# A helical minibinder against a Flavobacteriaceae Rieske protein

Target, a Rieske domain-containing protein or one domain of it: MKIRKAYLLAILFVVFACSSDDGRNNNPFLVDLGFQIDLNTNLPQYGNLNFPGNSVIVPNVGLRGFVIYNLDNSQYFVYELSDPNHSPSGCSRMTVSGIEATCPCTDDQNKYNIITGQPIQGEGLYGLKAYRARRNGAIIRVTN

Starting binder, 64 residues: MKRRIRRLKRIRKRTWRRLRRVVREYFKYGRGGSEKGKRLNRIILALSEYLKYVNRRIRALEAA

The target site spans strands and loops, mixing nonpolar Leu71, Phe77, Ile99, Ile115 and Ile120 with acidic Asp72 and Glu100 and a polar cluster of Asn113, Thr116 and Gln118. The binder's first helix covers target Leu71 and Phe77, while its second runs from the polar cluster across target Ile99.

All structures and binding effects here are computed predictions, not measurements. Each trial mutates the reference, meaning the best binder so far, and is compared with it.

## The Leu71 loop, Phe77 and the polar cluster

Trial 1 is Arg20Lys/Val22Ala/Asn41Met. Binder Arg20 rests on target Leu71 and Asp72, binder Val22 has no lasting contact, and binder Asn41 hydrogen-bonds to target Asn113 and Thr116. The set is predicted to weaken binding greatly. The lysine gains a salt bridge to Asp72, but the methionine only lies against target Gln118. Lost hydrogen bonds may contribute, though no mutation is isolated.

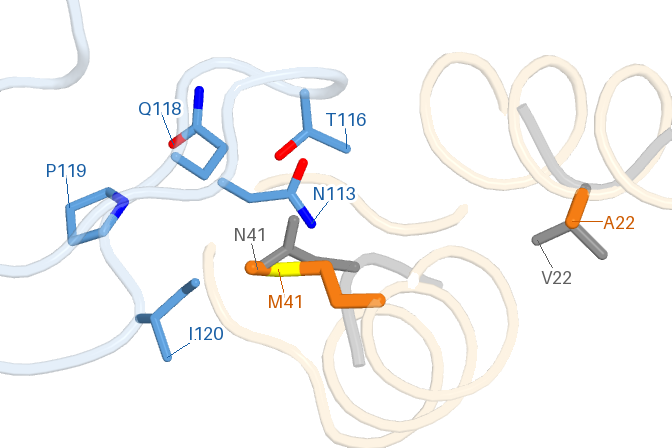
Asn41Met and Val22Ala, with old side chains gray, new ones orange and target residues, including Asn113, Thr116 and Gln118, blue. These views use one predicted model apiece and draw its polar contacts as dashes; the text goes by what most predictions agree on, which may be fewer bonds.

Trial 2, Phe27Met/Lys38Gln, changes a first-helix ring that meets target Phe77 and a second-helix lysine with no regular partner. It is expected to hurt. The methionine still reaches Phe77 and the glutamine remains free, suggesting that a flexible chain replaces the aromatic pairing poorly.

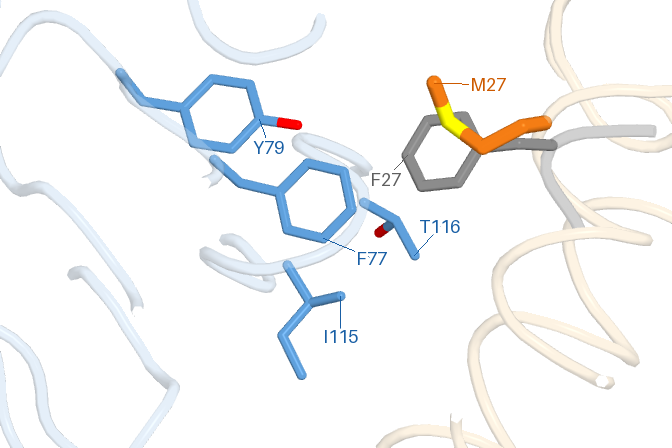
Phe27Met beside target Phe77, Tyr79 and Ile115.

Trial 3 makes Arg20Tyr alone, over target Leu71 and Asp72. It is predicted to impair binding severely. Tyrosine keeps both contacts and hydrogen-bonds to Asp72, so the likely cost is losing a positive charge beside that carboxylate.

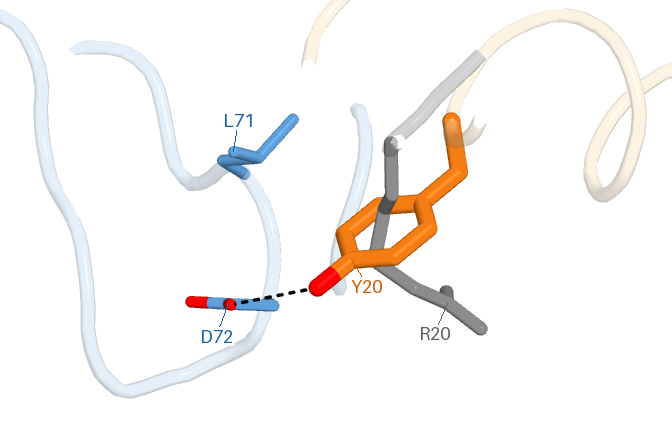
Arg20Tyr with target Leu71 and Asp72.

Trial 4, Gly37Leu, adds a side chain where the second helix has no stable target contact. It is expected to hurt badly. The leucine finds no partner either, and the contacts leave the loss unexplained.

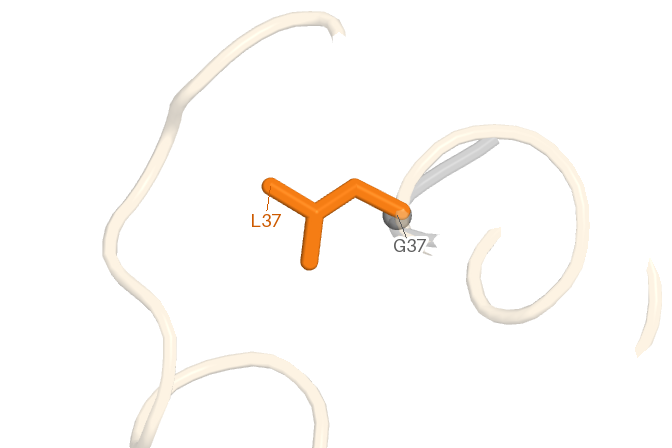
Gly37Leu, with no target residue near enough to draw.

In trial 5, Asn41Glu replaces the amide bonded to target Asn113 and Thr116. Binding is predicted to weaken sharply. Glutamate bonds to Thr116 and touches Gln118 but loses Asn113, while binder Trp16 trades target Gly53 for Asp72 and the Leu71 backbone. The longer, charged side chain, unable to donate a hydrogen bond, probably matches the cluster less well.

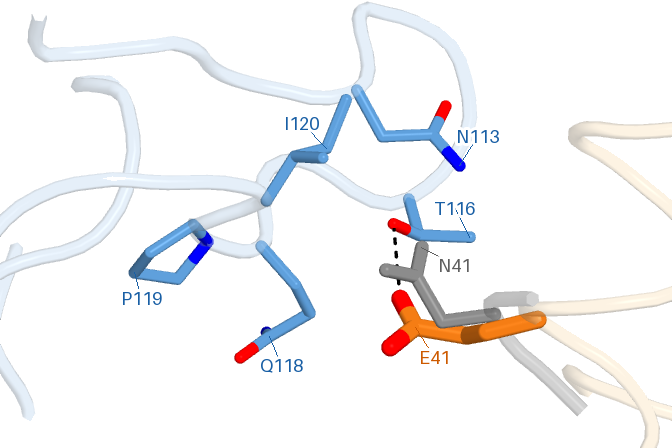
Asn41Glu among target Asn113, Thr116 and Gln118.

Trial 6, Lys38Val, alters a lysine that makes no persistent target contact. Predicted binding is essentially unchanged, and the starting design remains the reference. Valine also stays clear of the target, which may explain the tolerance.

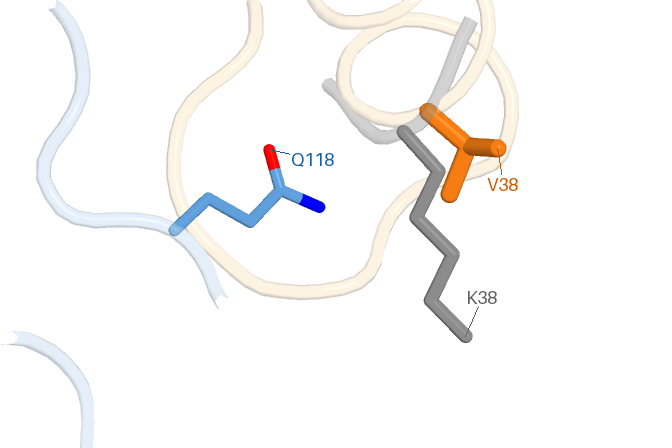
Lys38Val with target Gln118.

Trial 7, Arg20Tyr/Phe27Arg, changes the arginine on target Leu71 and Asp72 and the ring on target Phe77. The pair is predicted to impair binding greatly. No reliable bound arrangement emerges, so new contacts cannot be read. Arg20Tyr is already costly alone, leaving the share of Phe27Arg unknown.

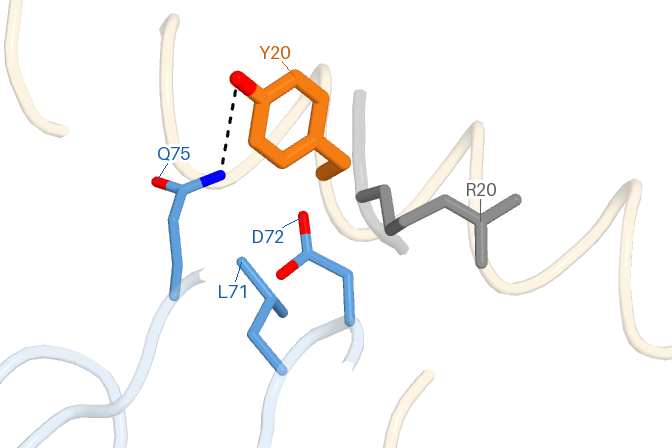
Arg20Tyr near target Leu71, Asp72 and Gln75.

## The isoleucine surface and its flanks

Trial 8 is Val23Ile/Leu45Arg. The valine sits among target Leu71, Phe77 and Ile115, and the leucine covers target Ile99 and Ile120. This is expected to hurt severely, and the binder again cannot be placed with confidence. Crowding at position 23 or a long cation against the isoleucines could be responsible.

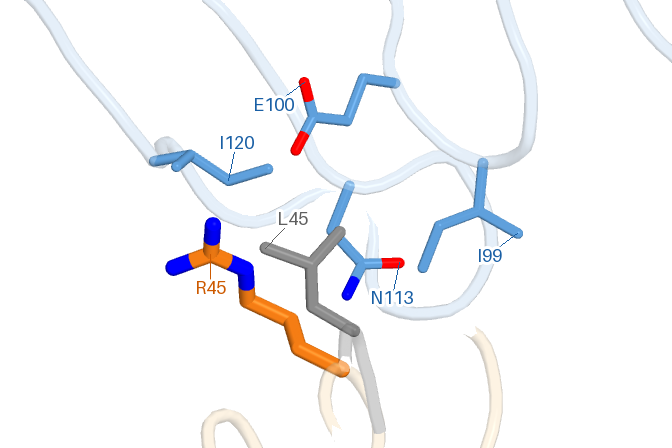
Leu45Arg with target Ile99, Glu100 and Ile120.

Trial 9, Ser48Gly, removes a second-helix side chain lying on target Ile99. It is predicted to strengthen binding and becomes the reference. Glycine only grazes target Ile99 and Ile115, but binder Leu19 now meets target Leu71. Binder Trp16 leaves target Gly53 to touch Asp72 and bond to the Leu71 backbone, while binder Val23 loses target Ile115. Glycine usually destabilizes helices, but here less bulk may let the binder settle better.

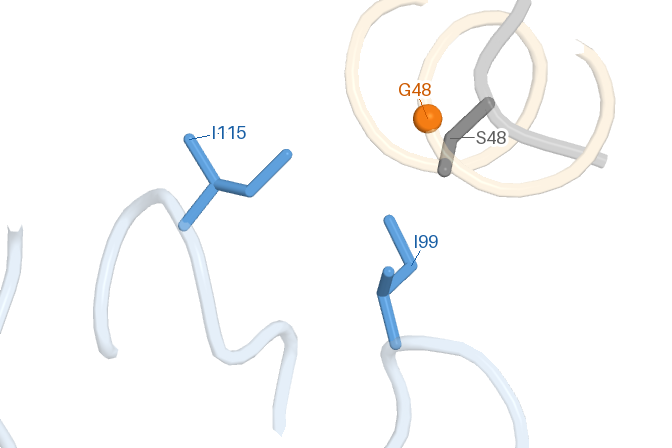
Ser48Gly opposite target Ile99 and Ile115.

Trial 10 is Arg20Tyr/Asn41Arg/Lys52Arg. In the reference, binder Arg20 touches target Leu71, binder Asn41 bonds to target Asn113, Thr116 and the Pro119 backbone, and binder Lys52 bonds to the backbone of target Gly98. Binding is predicted to weaken greatly. The tyrosine touches Leu71 and Asp72, while the arginines at 41 and 52 merely lean on Gln118 and Gly98, respectively. Both the tyrosine and the lost hydrogen bonds are plausible causes.

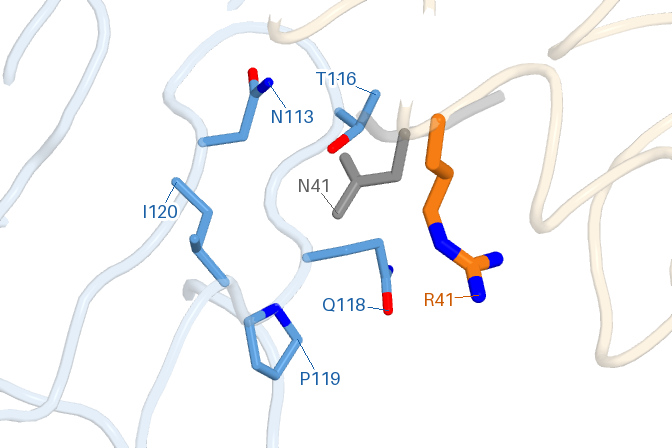
Asn41Arg with target Asn113, Thr116, Gln118 and Pro119.

Trial 11, Arg20Lys/Lys52Arg, swaps the basic residues on target Leu71 and Gly98. The exchange is predicted to improve binding, and both mutations are carried forward. Binder Lys20 reaches target Asp72 as well as Leu71, while binder Arg52 touches Gly98 without the hydrogen bond. A better-placed positive charge by Asp72 may be the benefit, but neither mutation is tested alone.

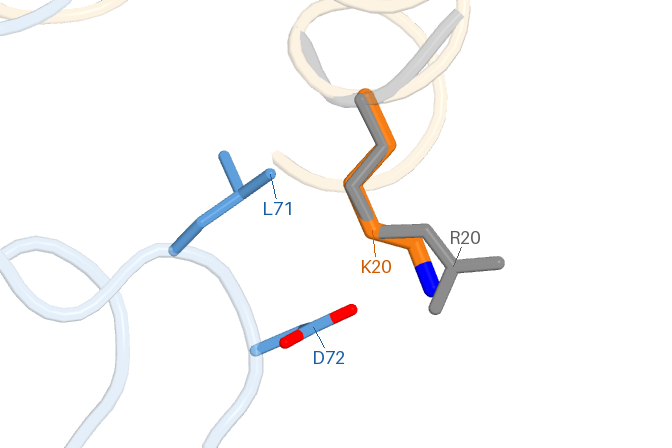
Arg20Lys against target Leu71 and Asp72.

Trial 12, Asn41Trp/Glu49Gln, replaces the asparagine in the polar cluster and a glutamate that touches target Ile99 near the like-charged Glu100. It is expected to hurt greatly, and no dependable complex is obtained. The bulky indole may outweigh any relief of charge repulsion.

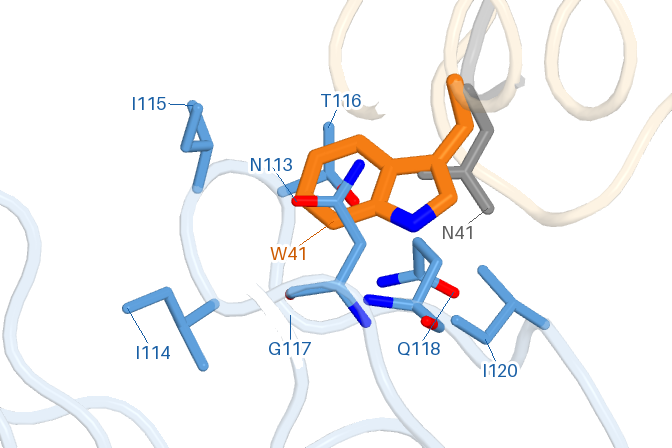
Asn41Trp, laid onto the earlier design's pose, among target Asn113, Thr116 and Gln118.

## Nonpolar contacts across both helices

Trial 13, Leu19Trp/Phe27Trp, enlarges the leucine on target Leu71 and Ile115 and the ring on target Phe77. It is predicted to impair binding. Both keep their partners, with binder Trp19 adding target Tyr69, and binder Trp27 adding target Thr116 and a bond to the Ile115 backbone. Binder Arg24 gains a salt bridge to target Asp72, but binder Trp16 and Lys20 lose that residue, and Trp16 loses its hydrogen bond. The larger rings may gain contacts at their neighbors' expense.

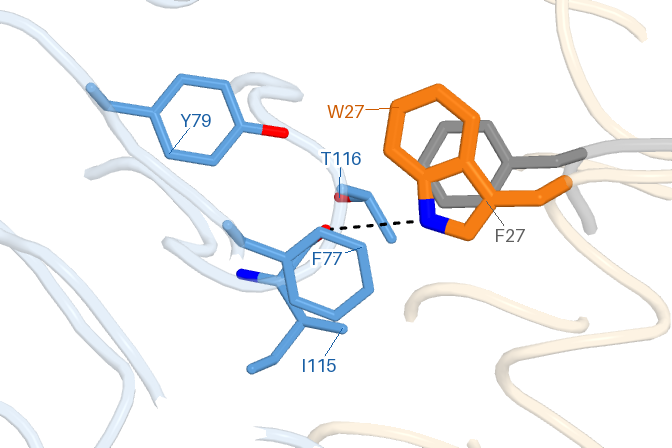
Phe27Trp with target Phe77, Ile115 and Thr116.

Trial 14 is Val23Ala/Gly48Gln/Leu51Lys. The valine contacts target Leu71 and Phe77, the glycine skims target Ile99 and Ile115, and the leucine covers target Gly53. Binding is predicted to weaken. The binder shifts, with the alanine keeping only Leu71, the glutamine meeting Ile99 and the lysine disengaged. Reduced nonpolar contact and renewed bulk at position 48 could each matter.

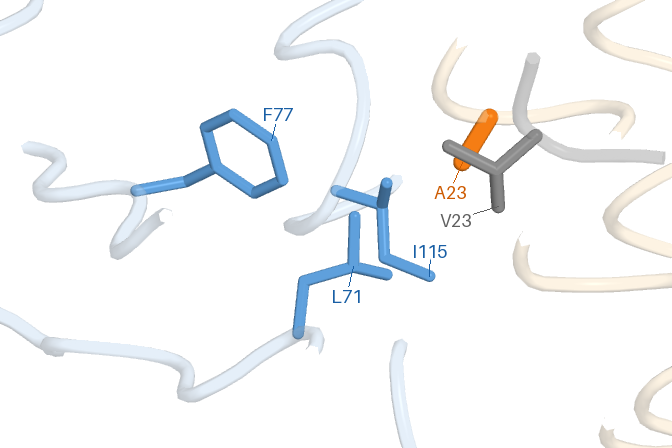
Val23Ala facing target Leu71, Phe77 and Ile115.

Trial 15, Leu45Pro/Leu51Met, changes one leucine on target Ile99, Asn113 and Ile120 and another on target Gly53. It is expected to hurt badly. The proline loses Ile120, the methionine only brushes the target, and binder Asn41 loses its backbone bond to Asn113. Proline, lacking a backbone NH, probably disturbs the helix.

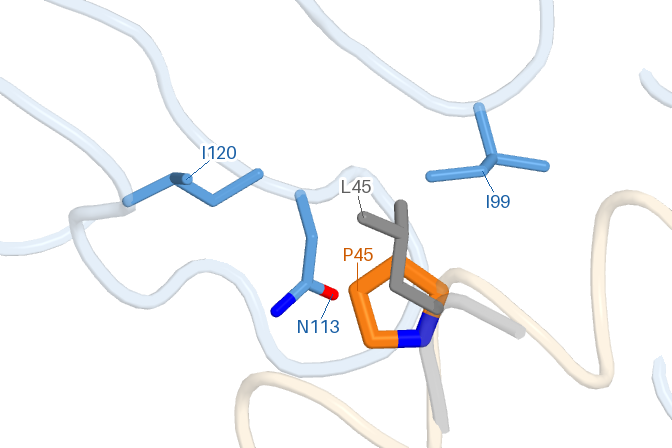
Leu45Pro, with the old binder laid onto the new pose, beside target Ile99, Asn113 and Ile120.

## The second helix and the polar margins

Trial 16 is Asn41Leu/Arg52Ser/Asn55Ser. These residues respectively bond to the polar cluster, touch target Gly98 and bond to the backbone of target Pro52. Predicted binding stays about level, and the reference is retained. The leucine lies on target Thr116 and Gln118, while the serines make little or no contact. The contacts do not explain this tolerance, but the hydrogen bonds at position 41 appear dispensable in this combination.

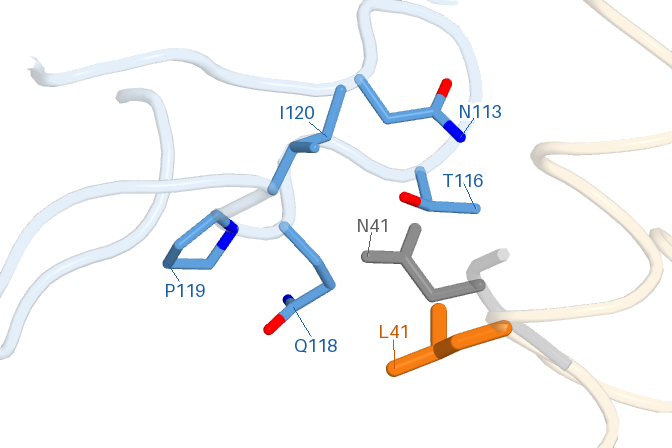
Asn41Leu near target Asn113, Thr116 and Gln118.

Trial 17, Asn41Ser, shortens the residue bonded to target Asn113, Thr116 and Pro119. It is predicted to weaken binding. Serine holds the first two but misses the Pro119 backbone, perhaps through insufficient reach. Binder Tyr26 gains a bond to target Gln118, while binder Leu19, Leu51 and Asn55 lose contacts.

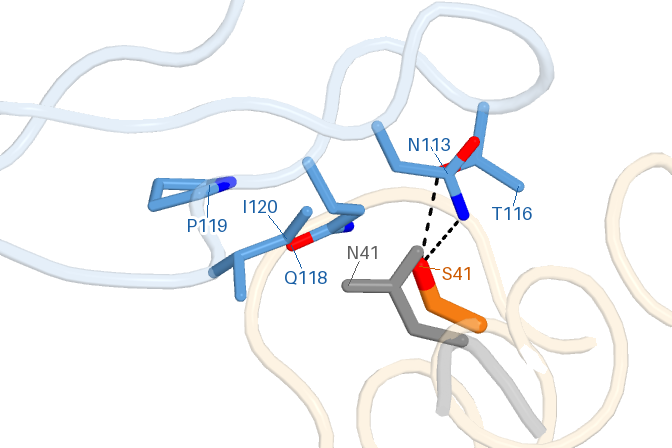
Asn41Ser with target Asn113, Thr116 and Pro119.

Trial 18 is Thr15Val/Leu45His/Arg52His. The threonine has no regular partner, the leucine touches target Ile99, Asn113 and Ile120, and the arginine rests on target Gly98. The set is expected to help and becomes the reference. Binder His45 keeps both isoleucines and hydrogen-bonds to target Glu100. Binder His52 stays on Gly98, the valine remains free, and binder Arg59 gains a bond to target Asn54. Histidine may suit position 45 by serving both nonpolar and acidic neighbors, although the credit cannot be divided.

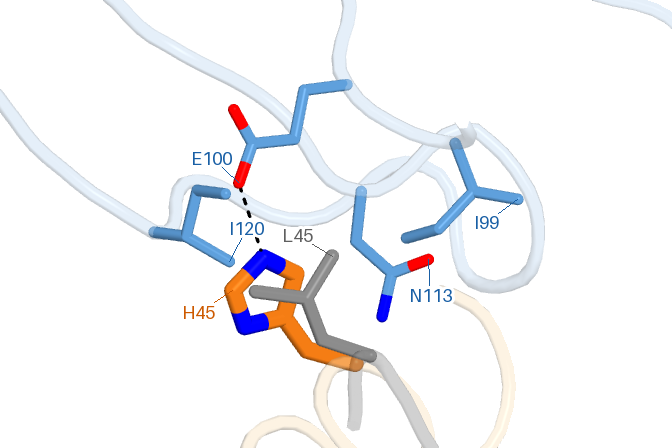
Leu45His among target Ile99, Glu100 and Ile120.

Trial 19, Leu19Tyr/Phe27Tyr/Asn41Thr, changes the leucine on target Leu71 and Ile115, the ring on target Phe77 and the asparagine in the polar cluster. It is predicted to impair binding. Binder Tyr19 bonds to target Tyr69 but loses Ile115, and binder Tyr27 bonds to target Tyr79 and the Ile115 backbone. The threonine keeps a hydrogen bond only to target Thr116, and binder Trp16 and Glu49 lose their bonds to the target backbone. The new hydroxyl bonds may not repay these losses and the cost of shedding water.

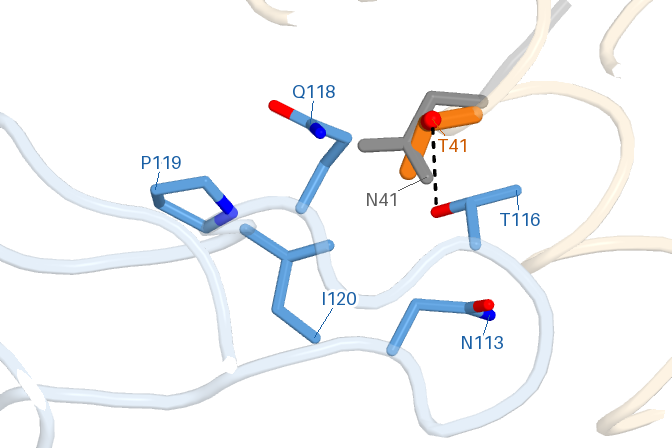
Asn41Thr beside target Asn113, Thr116 and Gln118.

## The whole interface

The best design comes from trial 18 and carries Thr15Val/Arg20Lys/Leu45His/Ser48Gly/Lys52His relative to the start. Together these mutations are predicted to strengthen binding greatly, and the interface is modelled with confidence.

Final binder: MKRRIRRLKRIRKRVWRRLKRVVREYFKYGRGGSEKGKRLNRIIHALGEYLHYVNRRIRALEAA

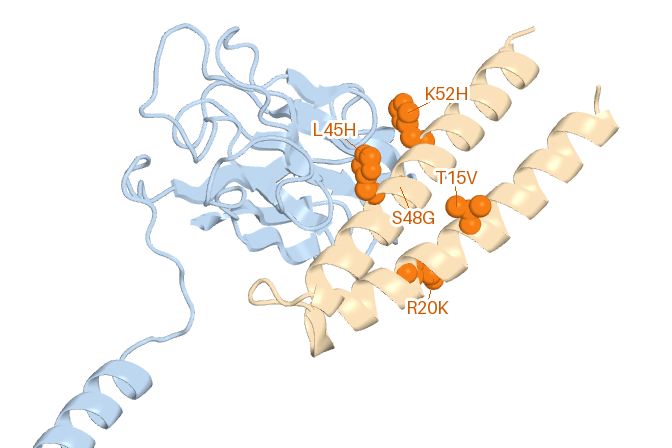
The final complex, with the target pale blue, the binder pale orange and side chains that differ from the start as orange spheres.

On the binder's first helix, the predictions favor Leu19, Val23 and Phe27 against the target's Leu71, Phe77 and Ile115 surface, flanked by binder Trp16 and Tyr26, with a positive residue at position 20 near target Asp72. On the second helix, they favor asparagine at 41 for the polar cluster, although leucine is tolerated in one combination, and glycine at 48. Histidine at 45, bridging the target's isoleucines and Glu100, is favored in company with binder Val15 and His52. Binder Leu51, Asn55 and Arg59 extend the interface over target Pro52, Gly53 and Asn54.

The predictions disfavor tyrosine at binder position 20, leucine at 37, and glutamate or serine at 41. With less certainty, because the mutations come in groups, they also disfavor large rings at 19, replacing Phe27, long or very bulky residues at 41, and proline or arginine at 45. Added contacts alone do not assure stronger predicted binding, especially when they displace existing ones.